Substitutions in an antibody Fv modelled against Trametes C-factor

The target was C-factor from Trametes, possibly a single domain of it, with this sequence: MASKKTIVHVSSTGGSLGSIERVGARLVSYGMSKTALNMLARKQQAERPDFTILTVCPGWVKTGLGGDAAPLEPSESVAGLMKIITSATESDKGKYVRYNGEIIPW

The starting antibody Fv, numbered sequentially along each chain, was: VH: EVKLEESGGGLVQPGGSMKLSCAASGFTFSDYDMDWVRQSPEKGLEWVAEIDPKEFNYATNYAESVKGRFTISRDDSRSVVYLQMNNLKPEDTGIYYCTGDDFEYWGQGTTLTVSS VL: DIVLTQSPASLAVSLGQRATISCRASESLENYIFAELNWFQQKAGQPPKFLIYAASNLMSGVPARFSGSGSGTDFSLIIHPVEEDDTAVYFCQQHNLTSATFGGGTKLEIK

Predicted structure:
Amino acid sequence: MASKKTIVHVSSTGGSLGSIERVGARLVSYGMSKTALNMLARKQQAERPDFTILTVCPGWVKTGLGGDAAPLEPSESVAGLMKIITSATESDKGKYVRYNGEIIPW
Amino acid sequence: EVKLEESGGGLVQPGGSMKLSCAASGFTFSDYDMDWVRQSPEKGLEWVAEIDPKEFNYATNYAESVKGRFTISRDDSRSVVYLQMNNLKPEDTGIYYCTGDDFEYWGQGTTLTVSS
Amino acid sequence: DIVLTQSPASLAVSLGQRATISCRASESLENYIFAELNWFQQKAGQPPKFLIYAASNLMSGVPARFSGSGSGTDFSLIIHPVEEDDTAVYFCQQHNLTSATFGGGTKLEIK
């Protein structure tokens, strides 16, 4: 296949309106910013059906920002995200996915 | 012909440690995910751990029941995958299979018995 | 983790008849971008053998009398007609990006 046209947005489960009962009410500003990004991703896929637009959650990762208490090593998150990006097909356009492959409700 | 051969099993007391090895041949080992799966009469087949190839930075995944106690690793130059098992429990008893290429290739297994 | 529940635990089927083995997942595999339901055969003293991937696709060399179906949470393995060589334990397995789980197994005996 010729090179595919893929755009990946790094979002979070915290931006998922469908997950609010599970995720809870904390981090409102962060959640709102990620919901805004989610809207951008959805509109972008609608406008450019020739692109594969994927929205991903990297999980809670051990970084300077995520902290040492985070359960996930950066290499684990990146490996999962890379598998998703490289393996996605036409049927996966516009999906919102966690690094482990779990499809996140918008 | 693809061959996977596990070794290193035996009898060990609870709280002990054991390291399993799996020698691979007949395929380009460095290109494939490798997994450990164990089998016991009580729990049947149970996936234990996975290690990615170099392309995915040797990332690992573990079953919750072994996370923090088991470490999977690989040596691509020798075509061997390892499973270091610490703080062993009686429920870890079983036949340990090495498997590759998304469970297409399996070894014959090596038996671990964790008993007082 | 996704729990797979197989039924029945064992069955005995007459030569030439149909065997049906069920596998139920604790949540829809459609909740995962790459999750697949697979079937394995294990004969006494041997490691498991891969039979069917992605619910219904036969692995190379597997006879056409094996078939699989299902989606979401409910899946079936059908063997028709059953032959003596089919005496084995059959396992369903789900495999997704970061984990795998197996069903408890179904022992098939030929009467």
């Amino acid at each position: 296949m010729a090179s595919k046209k893929t755009i990946v947005h790094v979002s979070s489960t915290g931006g998922s309106l469908g997950s609010i009962e599970r995720v809870g009410a904390r981090l409102v500003s962060y959640g709102m910013s990620k919901t805004a990004l989610n809207m951008l991703a959805r509109k972008q896929q609608a406008e450019r059906p020739d692109f594969t637009i994927l929205t991903v959650c990297p999980g809670w990762v051990k970084t300077g920002l995520g902290g040492d208490a985070a359960p996930l090593e950066p290499s684990e998150s990146v490996a999962g995200l890379m598998k998703i990006i490289t393996s996605a097909t036409e049927s996966d356009k516009g999906k919102y996915v966690r690094y482990n492959g779990e499809i996140i409700p918008w | 012909e693809v061959k996977l051969e596990e070794s290193g099993g035996g009898l060990v007391q609870p709280g002990g440690s054991m390291k399993l090895s799996c020698a691979a041949s007949g395929f380009t080992f460095s290109d494939y995910d490798m997994d450990w799966v164990r089998q016991s009469p009580e729990k049947g087949l149970e996936w234990v751990a996975e290690i990615d190839p170099k392309e995915f930075n040797y990332a690992t995944n573990y079953a919750e029941s072994v996370k923090g106690r088991f470490t999977i690793s690989r040596d691509d130059s020798r075509s061997v995958v390892y499973l270091q098992m610490n703080n062993l429990k009686p429920e870890d008893t079983g036949i340990y299979y090495c498997t590759g290429d998304d469970f297409e290739y399996w070894g014959q297994g090596t038996t671990l018995t964790v008993s007082s | 983790d996704i729990v797979l529940t197989q039924s029945p635990a064992s069955l005995a089927v007459s030569l030439g008849q149909r065997a049906t083995i069920s596998c139920r997942a604790s949540e829809s595999l459609e909740n995962y971008i790459f999750a697949e339901l697979n079937w394995f055969q294990q004969k006494a003293g041997q490691p498991p053998k891969f039979l069917i991937y992605a619910a219904s696709n036969l692995m190379s060399g597997v006879p056409a009398r094996f078939s699989g179906s299902g989606s979401g949470t409910d899946f079936s393995l059908i063997i028709h007609p059953v032959e003596e060589d089919d005496t084995a334990v059959y396992f369903c397995q789900q495999h997704n990006l970061t984990s795998a789980t197996f069903g408890g197994g179904t022992k098939l005996e030929i009467k």

All structures and outcomes below are a model's predictions about the interface, and none was measured in a laboratory.

In round 1, the light-chain F34V + L97F + T98V variant was predicted to lose a great deal of binding strength against the starting design, which remained the running best. Originally, light-chain Phe34 in CDR-L1 lay against target Ile84 and Ser87. In CDR-L3, Leu97 reached target Gly80, Lys83, Ile84, Asn100 and Gly101, and Thr98 met target Asn100. The variant had no reliable bound pose. Valine may have been too short at 34, or a rigid ring too bulky at 97.

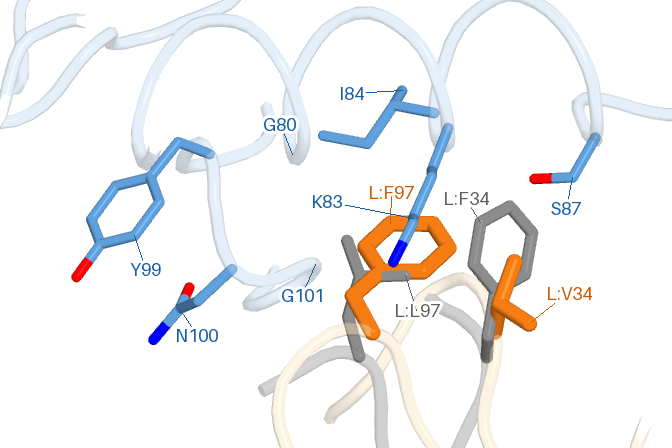
Light-chain L97F and F34V near target Gly80, Lys83, Ile84 and Ser87, with old side chains in gray, new ones in orange and target residues in blue. Only one of the repeated predictions is pictured each time, with dashes for its possible hydrogen bonds; the text goes by what most predictions agree on, which may be fewer bonds.

With heavy-chain D33N + F56Y + N57H in round 2, predicted binding stayed about level, and the substitutions were not kept. Tyr56 in CDR-H2 preserved the phenylalanine's packing against target Met82 and Lys83, while its hydroxyl added a hydrogen bond to target Thr86. Heavy-chain Asp33 and Asn57 had grazed target Lys83 and Ser75, respectively, and their replacements made no lasting contact. These small losses may have offset the new bond.

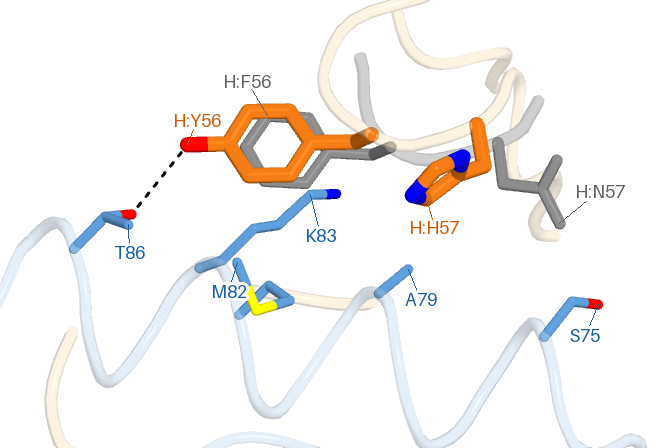
Heavy-chain F56Y and N57H near target Ser75, Met82, Lys83 and Thr86.

In round 3, the computed effect of heavy-chain D33Y + D52G + light-chain E30K on binding was strongly detrimental. Heavy-chain Asp52 had formed a salt bridge with target Lys83, whereas heavy-chain Asp33 only brushed that lysine and light-chain Glu30 only brushed target Ile103. The variant could not be placed with confidence. Removal of the salt bridge was the likeliest cause, although all three substitutions took away negative charge.

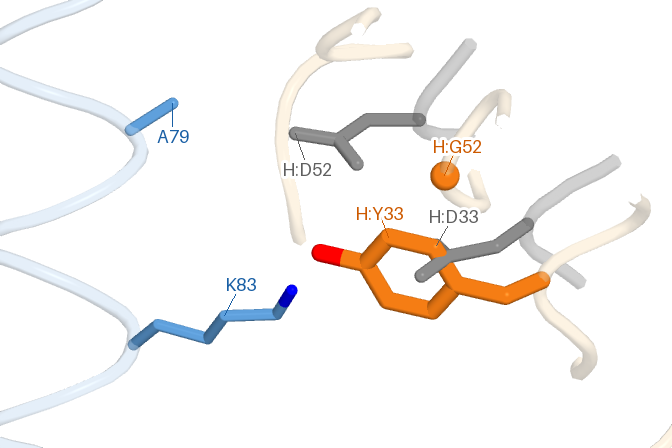
Heavy-chain D33Y and D52G near target Ala79 and Lys83.

Round 4 tested heavy-chain F56L + light-chain Y32F, which was predicted to be highly unfavorable for binding. Heavy-chain Phe56 had covered target Met82 and Lys83, and light-chain Tyr32 had rested on the target loop at Gly101 and Glu102. No dependable pose remained. Leucine gave up a flat aromatic face and phenylalanine gave up a polar hydroxyl, but the old contacts did not explain so large a loss from such conservative changes.

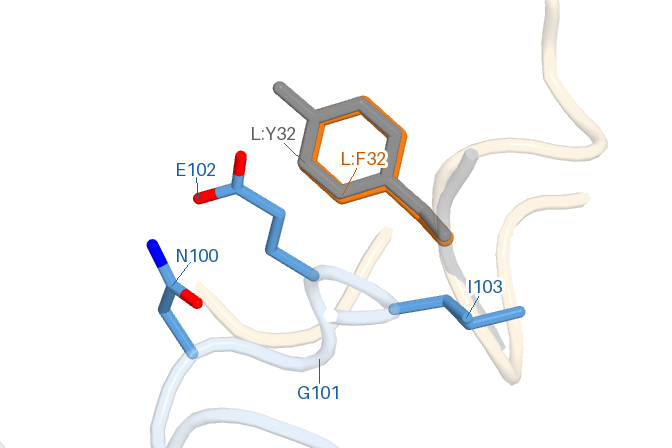
Light-chain Y32F beside target Asn100, Gly101, Glu102 and Ile103.

Swapping in light-chain I33L + E36D + T98D in round 5 left a far weaker predicted binder, with no credible bound arrangement. Light-chain Ile33 had nestled among target Ile84, Asp92, Lys95, Val97 and Gly101, and its backbone had hydrogen-bonded to that of Gly101. Leucine branches one carbon farther from the backbone and may have fitted this niche poorly. Light-chain Glu36 had made no stable contact, while T98D put a charge at a position that had packed against target Asn100.

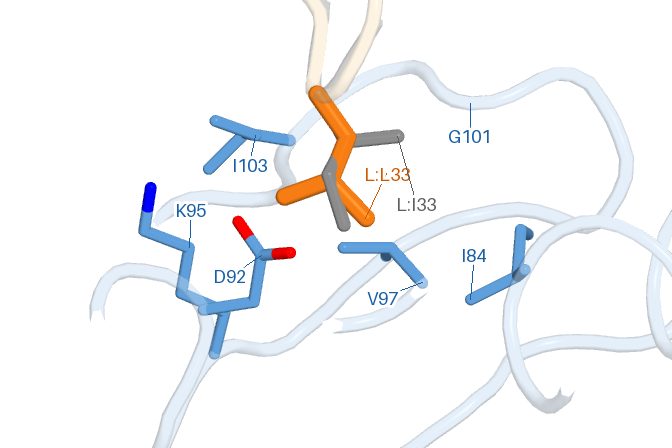
Light-chain I33L among target Ile84, Asp92, Lys95, Val97 and Gly101.

In round 6, the modelled interaction of the heavy-chain D33L + D52Y variant was much weaker than that of the running best, and its pose was uncertain. Both aspartates had been near target Lys83, with Asp52 supplying a salt bridge. Larger, uncharged side chains could not replace that pairing. Since losing heavy-chain Asp33 had been tolerated in round 2, position 52 was the stronger suspect, though crowding at 33 remained possible.

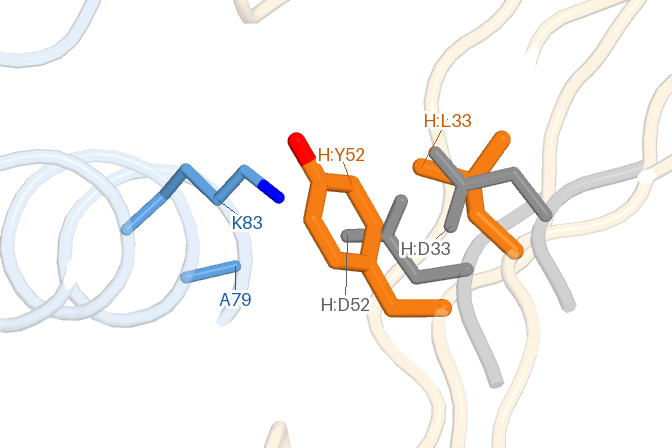
Heavy-chain D52Y and D33L near target Ala79 and Lys83.

Given light-chain N31Y + F34V + T98S in round 7, predicted binding dropped sharply and no trustworthy pose emerged. Light-chain Asn31 had made a backbone-to-backbone hydrogen bond with target Ile103, which tyrosine could in principle also make. T98S removed a methyl group near target Asn100. F34V was shared with round 1, suggesting that the surface at target Ile84 and Ser87 needed a larger side chain than valine.

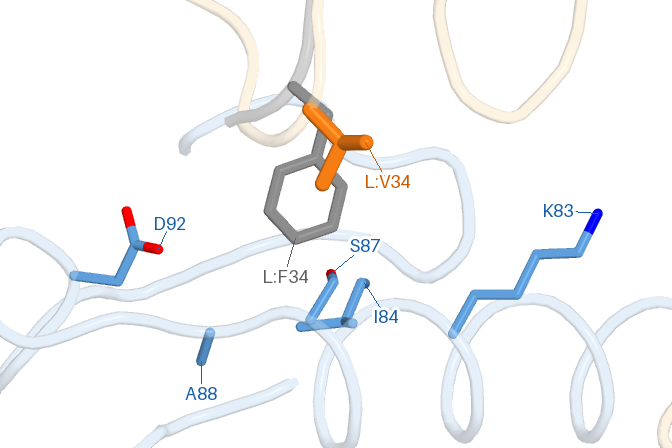
Light-chain F34V near target Lys83, Ile84, Ser87 and Ala88.

The expected effect of light-chain E30S + I33L + T98D in round 8 was severely detrimental to binding, and the complex could not be modelled reliably. Light-chain Glu30 had made only marginal contact with target Ile103. The other two substitutions repeated those of round 5, pointing to the reshaped side chain beside target Ile84 and Val97, the new charge beside target Asn100, or both.

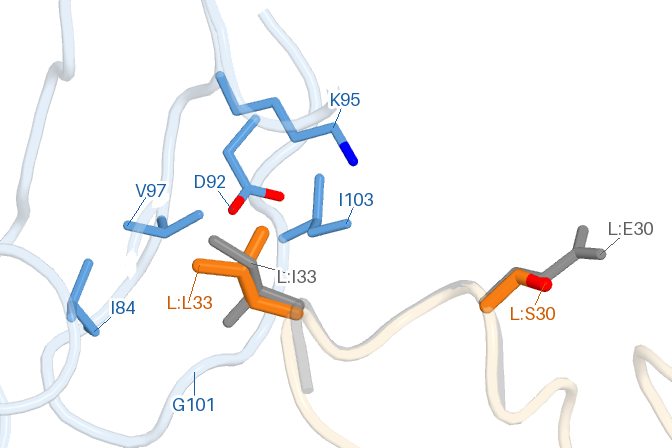
Light-chain I33L and E30S near target Ile84, Val97, Gly101 and Ile103.

In round 9, heavy-chain D52L + A59F + light-chain L97F was computed to be very unfavorable for binding, so the starting design was still the running best. Heavy-chain Ala59 had lightly touched target Ser75, Glu76 and Ala79, and the variant gave no firm pose from which to judge a ring there. It also removed the heavy-chain Asp52 salt bridge to target Lys83 and again placed phenylalanine near target Gly80 and Gly101. Either change might have accounted for the loss.

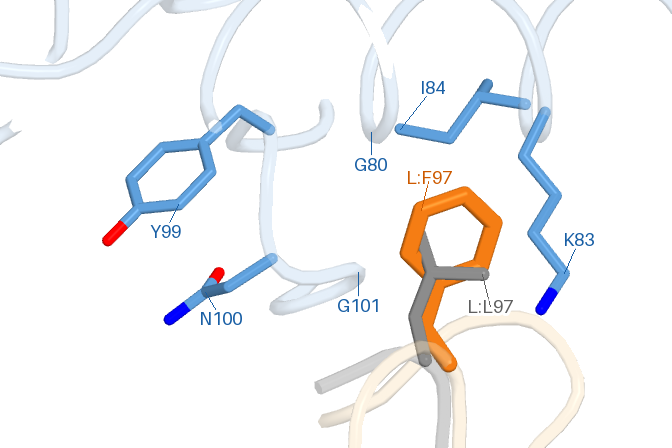
Light-chain L97F among target Gly80, Lys83, Ile84, Asn100 and Gly101.

Introducing light-chain Y32W + L97M in round 10 gave a stronger predicted binder, which became the running best. Trp32 kept the tyrosine's contacts with target Gly101 and Glu102 and extended to Asn100. Met97 retained target Gly80, Lys83, Ile84 and Asn100 but let go of Gly101. Elsewhere, light-chain Phe34 gained contact with target Ala88, and heavy-chain Glu50 lost its salt bridge to target Lys83. The broader indole may have covered the target loop better, and flexible methionine may have adapted to the gap between loop and helix.

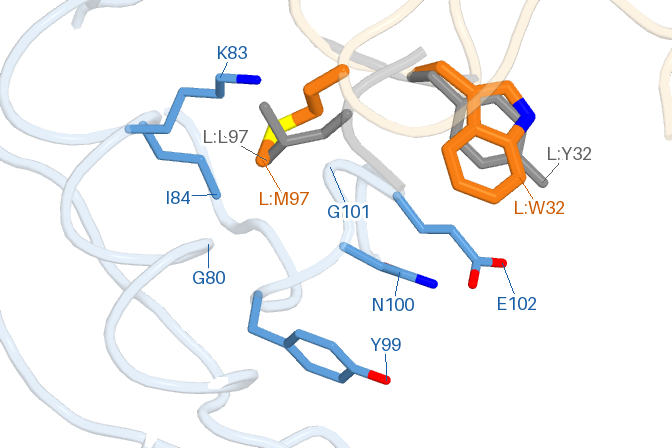
Light-chain L97M and Y32W near target Lys83, Ile84, Asn100, Gly101 and Glu102.

In round 11, the heavy-chain D33E + light-chain I33L + M97L variant lost much of the running best's predicted strength and had no well-defined pose. D33E lengthened a side chain that had only skimmed target Lys83, and M97L restored a leucine that the starting design had accommodated. Suspicion therefore fell on I33L, in the niche beside target Ile84 and Val97. It had now accompanied a large loss even with light-chain Thr98 intact, though it had not been tested alone.

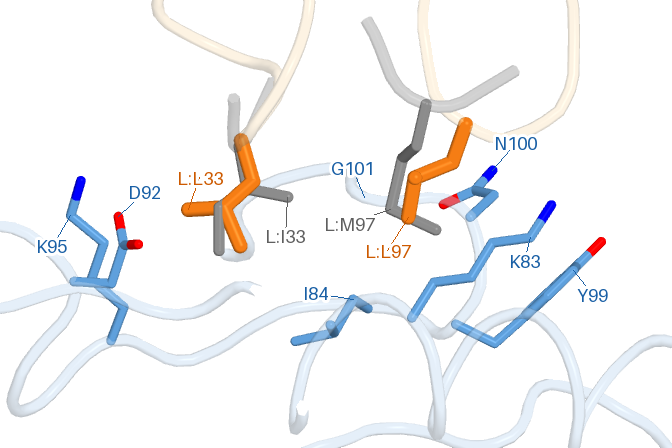
Light-chain I33L and M97L near target Lys83, Ile84, Asp92, Lys95 and Gly101.

With heavy-chain E55F + F56Y + N57L in round 12, predicted binding rose, and all three substitutions were carried forward. Heavy-chain Glu55 and Asn57 had made no persistent contact in the running best, whereas Phe55 packed against target Met82 and Leu57 against target Ser75. Tyr56 kept target Met82 and Lys83 and again hydrogen-bonded to Thr86, and the salt bridge from heavy-chain Glu50 to target Lys83 returned. Because F56Y had also been part of the neutral round 2, the added nonpolar contact along the target helix plausibly contributed to the gain.

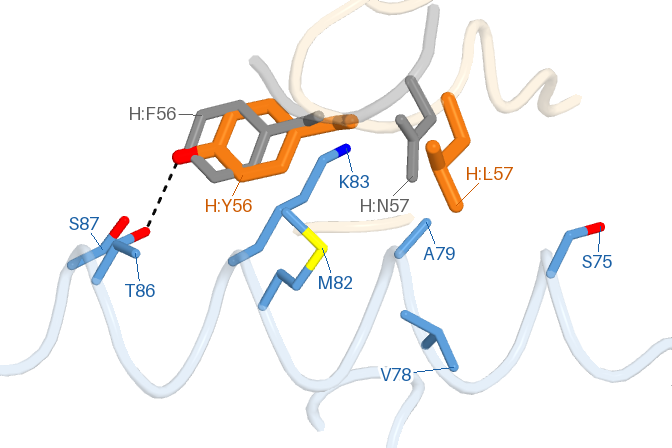
Heavy-chain F56Y and N57L along target Ser75, Ala79, Met82, Lys83 and Thr86.

In round 13, the modelled effect of heavy-chain Y56N + A59M + light-chain N31Q on binding was detrimental, and the running best was unchanged. Heavy-chain Asn56 still met target Lys83 but lost Met82 and the hydrogen bond to Thr86. Its neighbors Phe55 and Leu57 also lost their packing against target Met82 and Ser75, suggesting that the ring had helped seat CDR-H2. Heavy-chain Met59 made fuller contact with target Ala79 than alanine had, and light-chain Met97 gained target Gly101, but these evidently did not compensate. Light-chain Gln31 preserved the backbone bond to target Ile103.

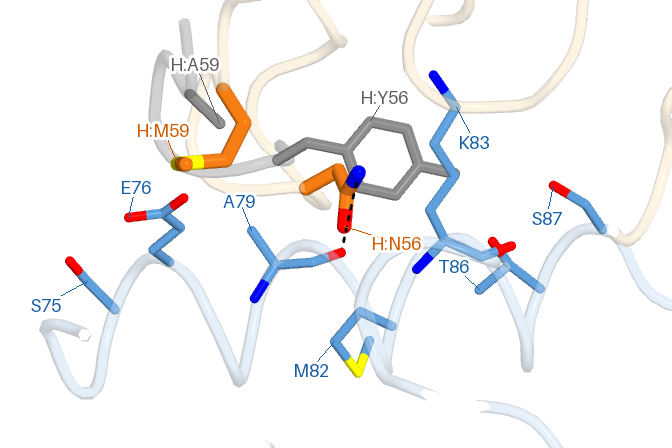
Heavy-chain Y56N and A59M near target Ala79, Met82, Lys83 and Thr86.

Round 14 combined heavy-chain F55K + A59L + light-chain A100S, which was predicted to be favorable for binding and became the running best. Heavy-chain Leu59 packed against target Glu76 and Ala79, where alanine had merely grazed Ala79. Heavy-chain Lys55 kept only a faint contact with target Met82, and heavy-chain Glu50 again lost its salt bridge to target Lys83. Light-chain position 100 made no stable contact before or after. Leucine filling the space against the helix was the most plausible source of the gain, and the ring at 55 appeared dispensable.

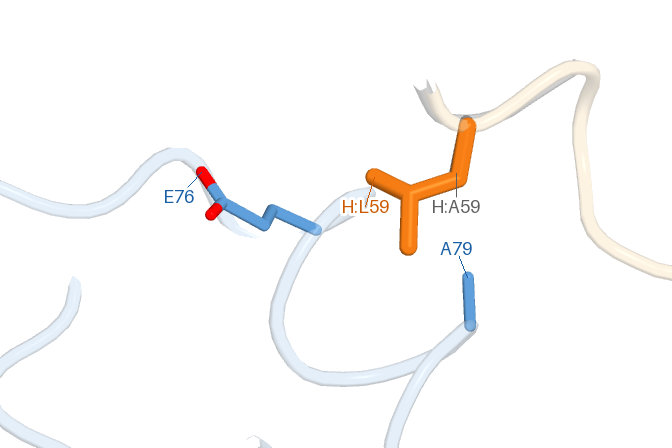
Heavy-chain A59L beside target Glu76 and Ala79.

Swapping in heavy-chain E50D + Y56T + L57R in round 15 left a weaker predicted binder, and the substitutions were discarded. The shorter Asp50 lost the glutamate's slight contact with target Lys83. Thr56 only grazed target Thr86, giving up the hydrogen bond and the packing against Met82 and Lys83. Arg57 brushed target Val78 and Ala79, where leucine had sat against Ser75 and Ala79, and heavy-chain Leu59 lost target Glu76. Light-chain Phe34 and Met97 gained target Asp92 and Gly101, respectively, but the looser hold of CDR-H2 on the helix probably outweighed this.

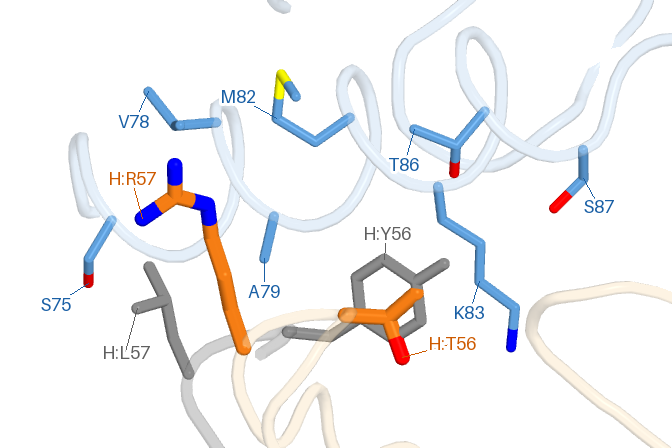
Heavy-chain Y56T and L57R along target Ser75, Val78, Ala79, Met82, Lys83 and Thr86.

The best design overall came from round 14 and carried heavy-chain E55K + F56Y + N57L + A59L + light-chain Y32W + L97M + A100S. Its interface was modelled with confidence, and it was predicted to bind far better than the starting design. Its sequence was: VH: EVKLEESGGGLVQPGGSMKLSCAASGFTFSDYDMDWVRQSPEKGLEWVAEIDPKKYLYLTNYAESVKGRFTISRDDSRSVVYLQMNNLKPEDTGIYYCTGDDFEYWGQGTTLTVSS VL: DIVLTQSPASLAVSLGQRATISCRASESLENWIFAELNWFQQKAGQPPKFLIYAASNLMSGVPARFSGSGSGTDFSLIIHPVEEDDTAVYFCQQHNMTSSTFGGGTKLEIK

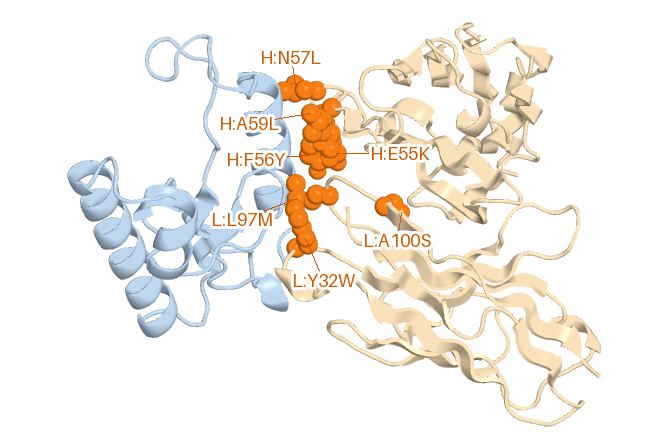
The whole final complex, with the target in pale blue, the binder in pale orange and side chains that differ from the start as orange spheres.

Along the target helix from Ser75 to Ser87, the predictions favored heavy-chain Asp52 paired with target Lys83, while the salt bridge from heavy-chain Glu50 appeared optional. They favored tyrosine at heavy-chain 56, covering target Met82 and Lys83 and bonding to Thr86, and leucines at heavy-chain 57 and 59 against target Ser75, Glu76 and Ala79. In the light chain, they favored a broad aromatic at 32 over target Asn100 to Glu102, isoleucine at 33 beside target Ile84 and Val97, phenylalanine at 34 and a flexible nonpolar side chain at 97. Light-chain Thr98 rested on target Asn100, and the backbone at light-chain 31 and 33 bonded to target Ile103 and Gly101.

The predictions disfavored variants that removed the charge at heavy-chain 52 or the ring at heavy-chain 56, and those with light-chain Phe32, Leu33, Val34, Phe97 or Asp98. Every substitution was made in combination, so these preferences remained inferences about individual positions.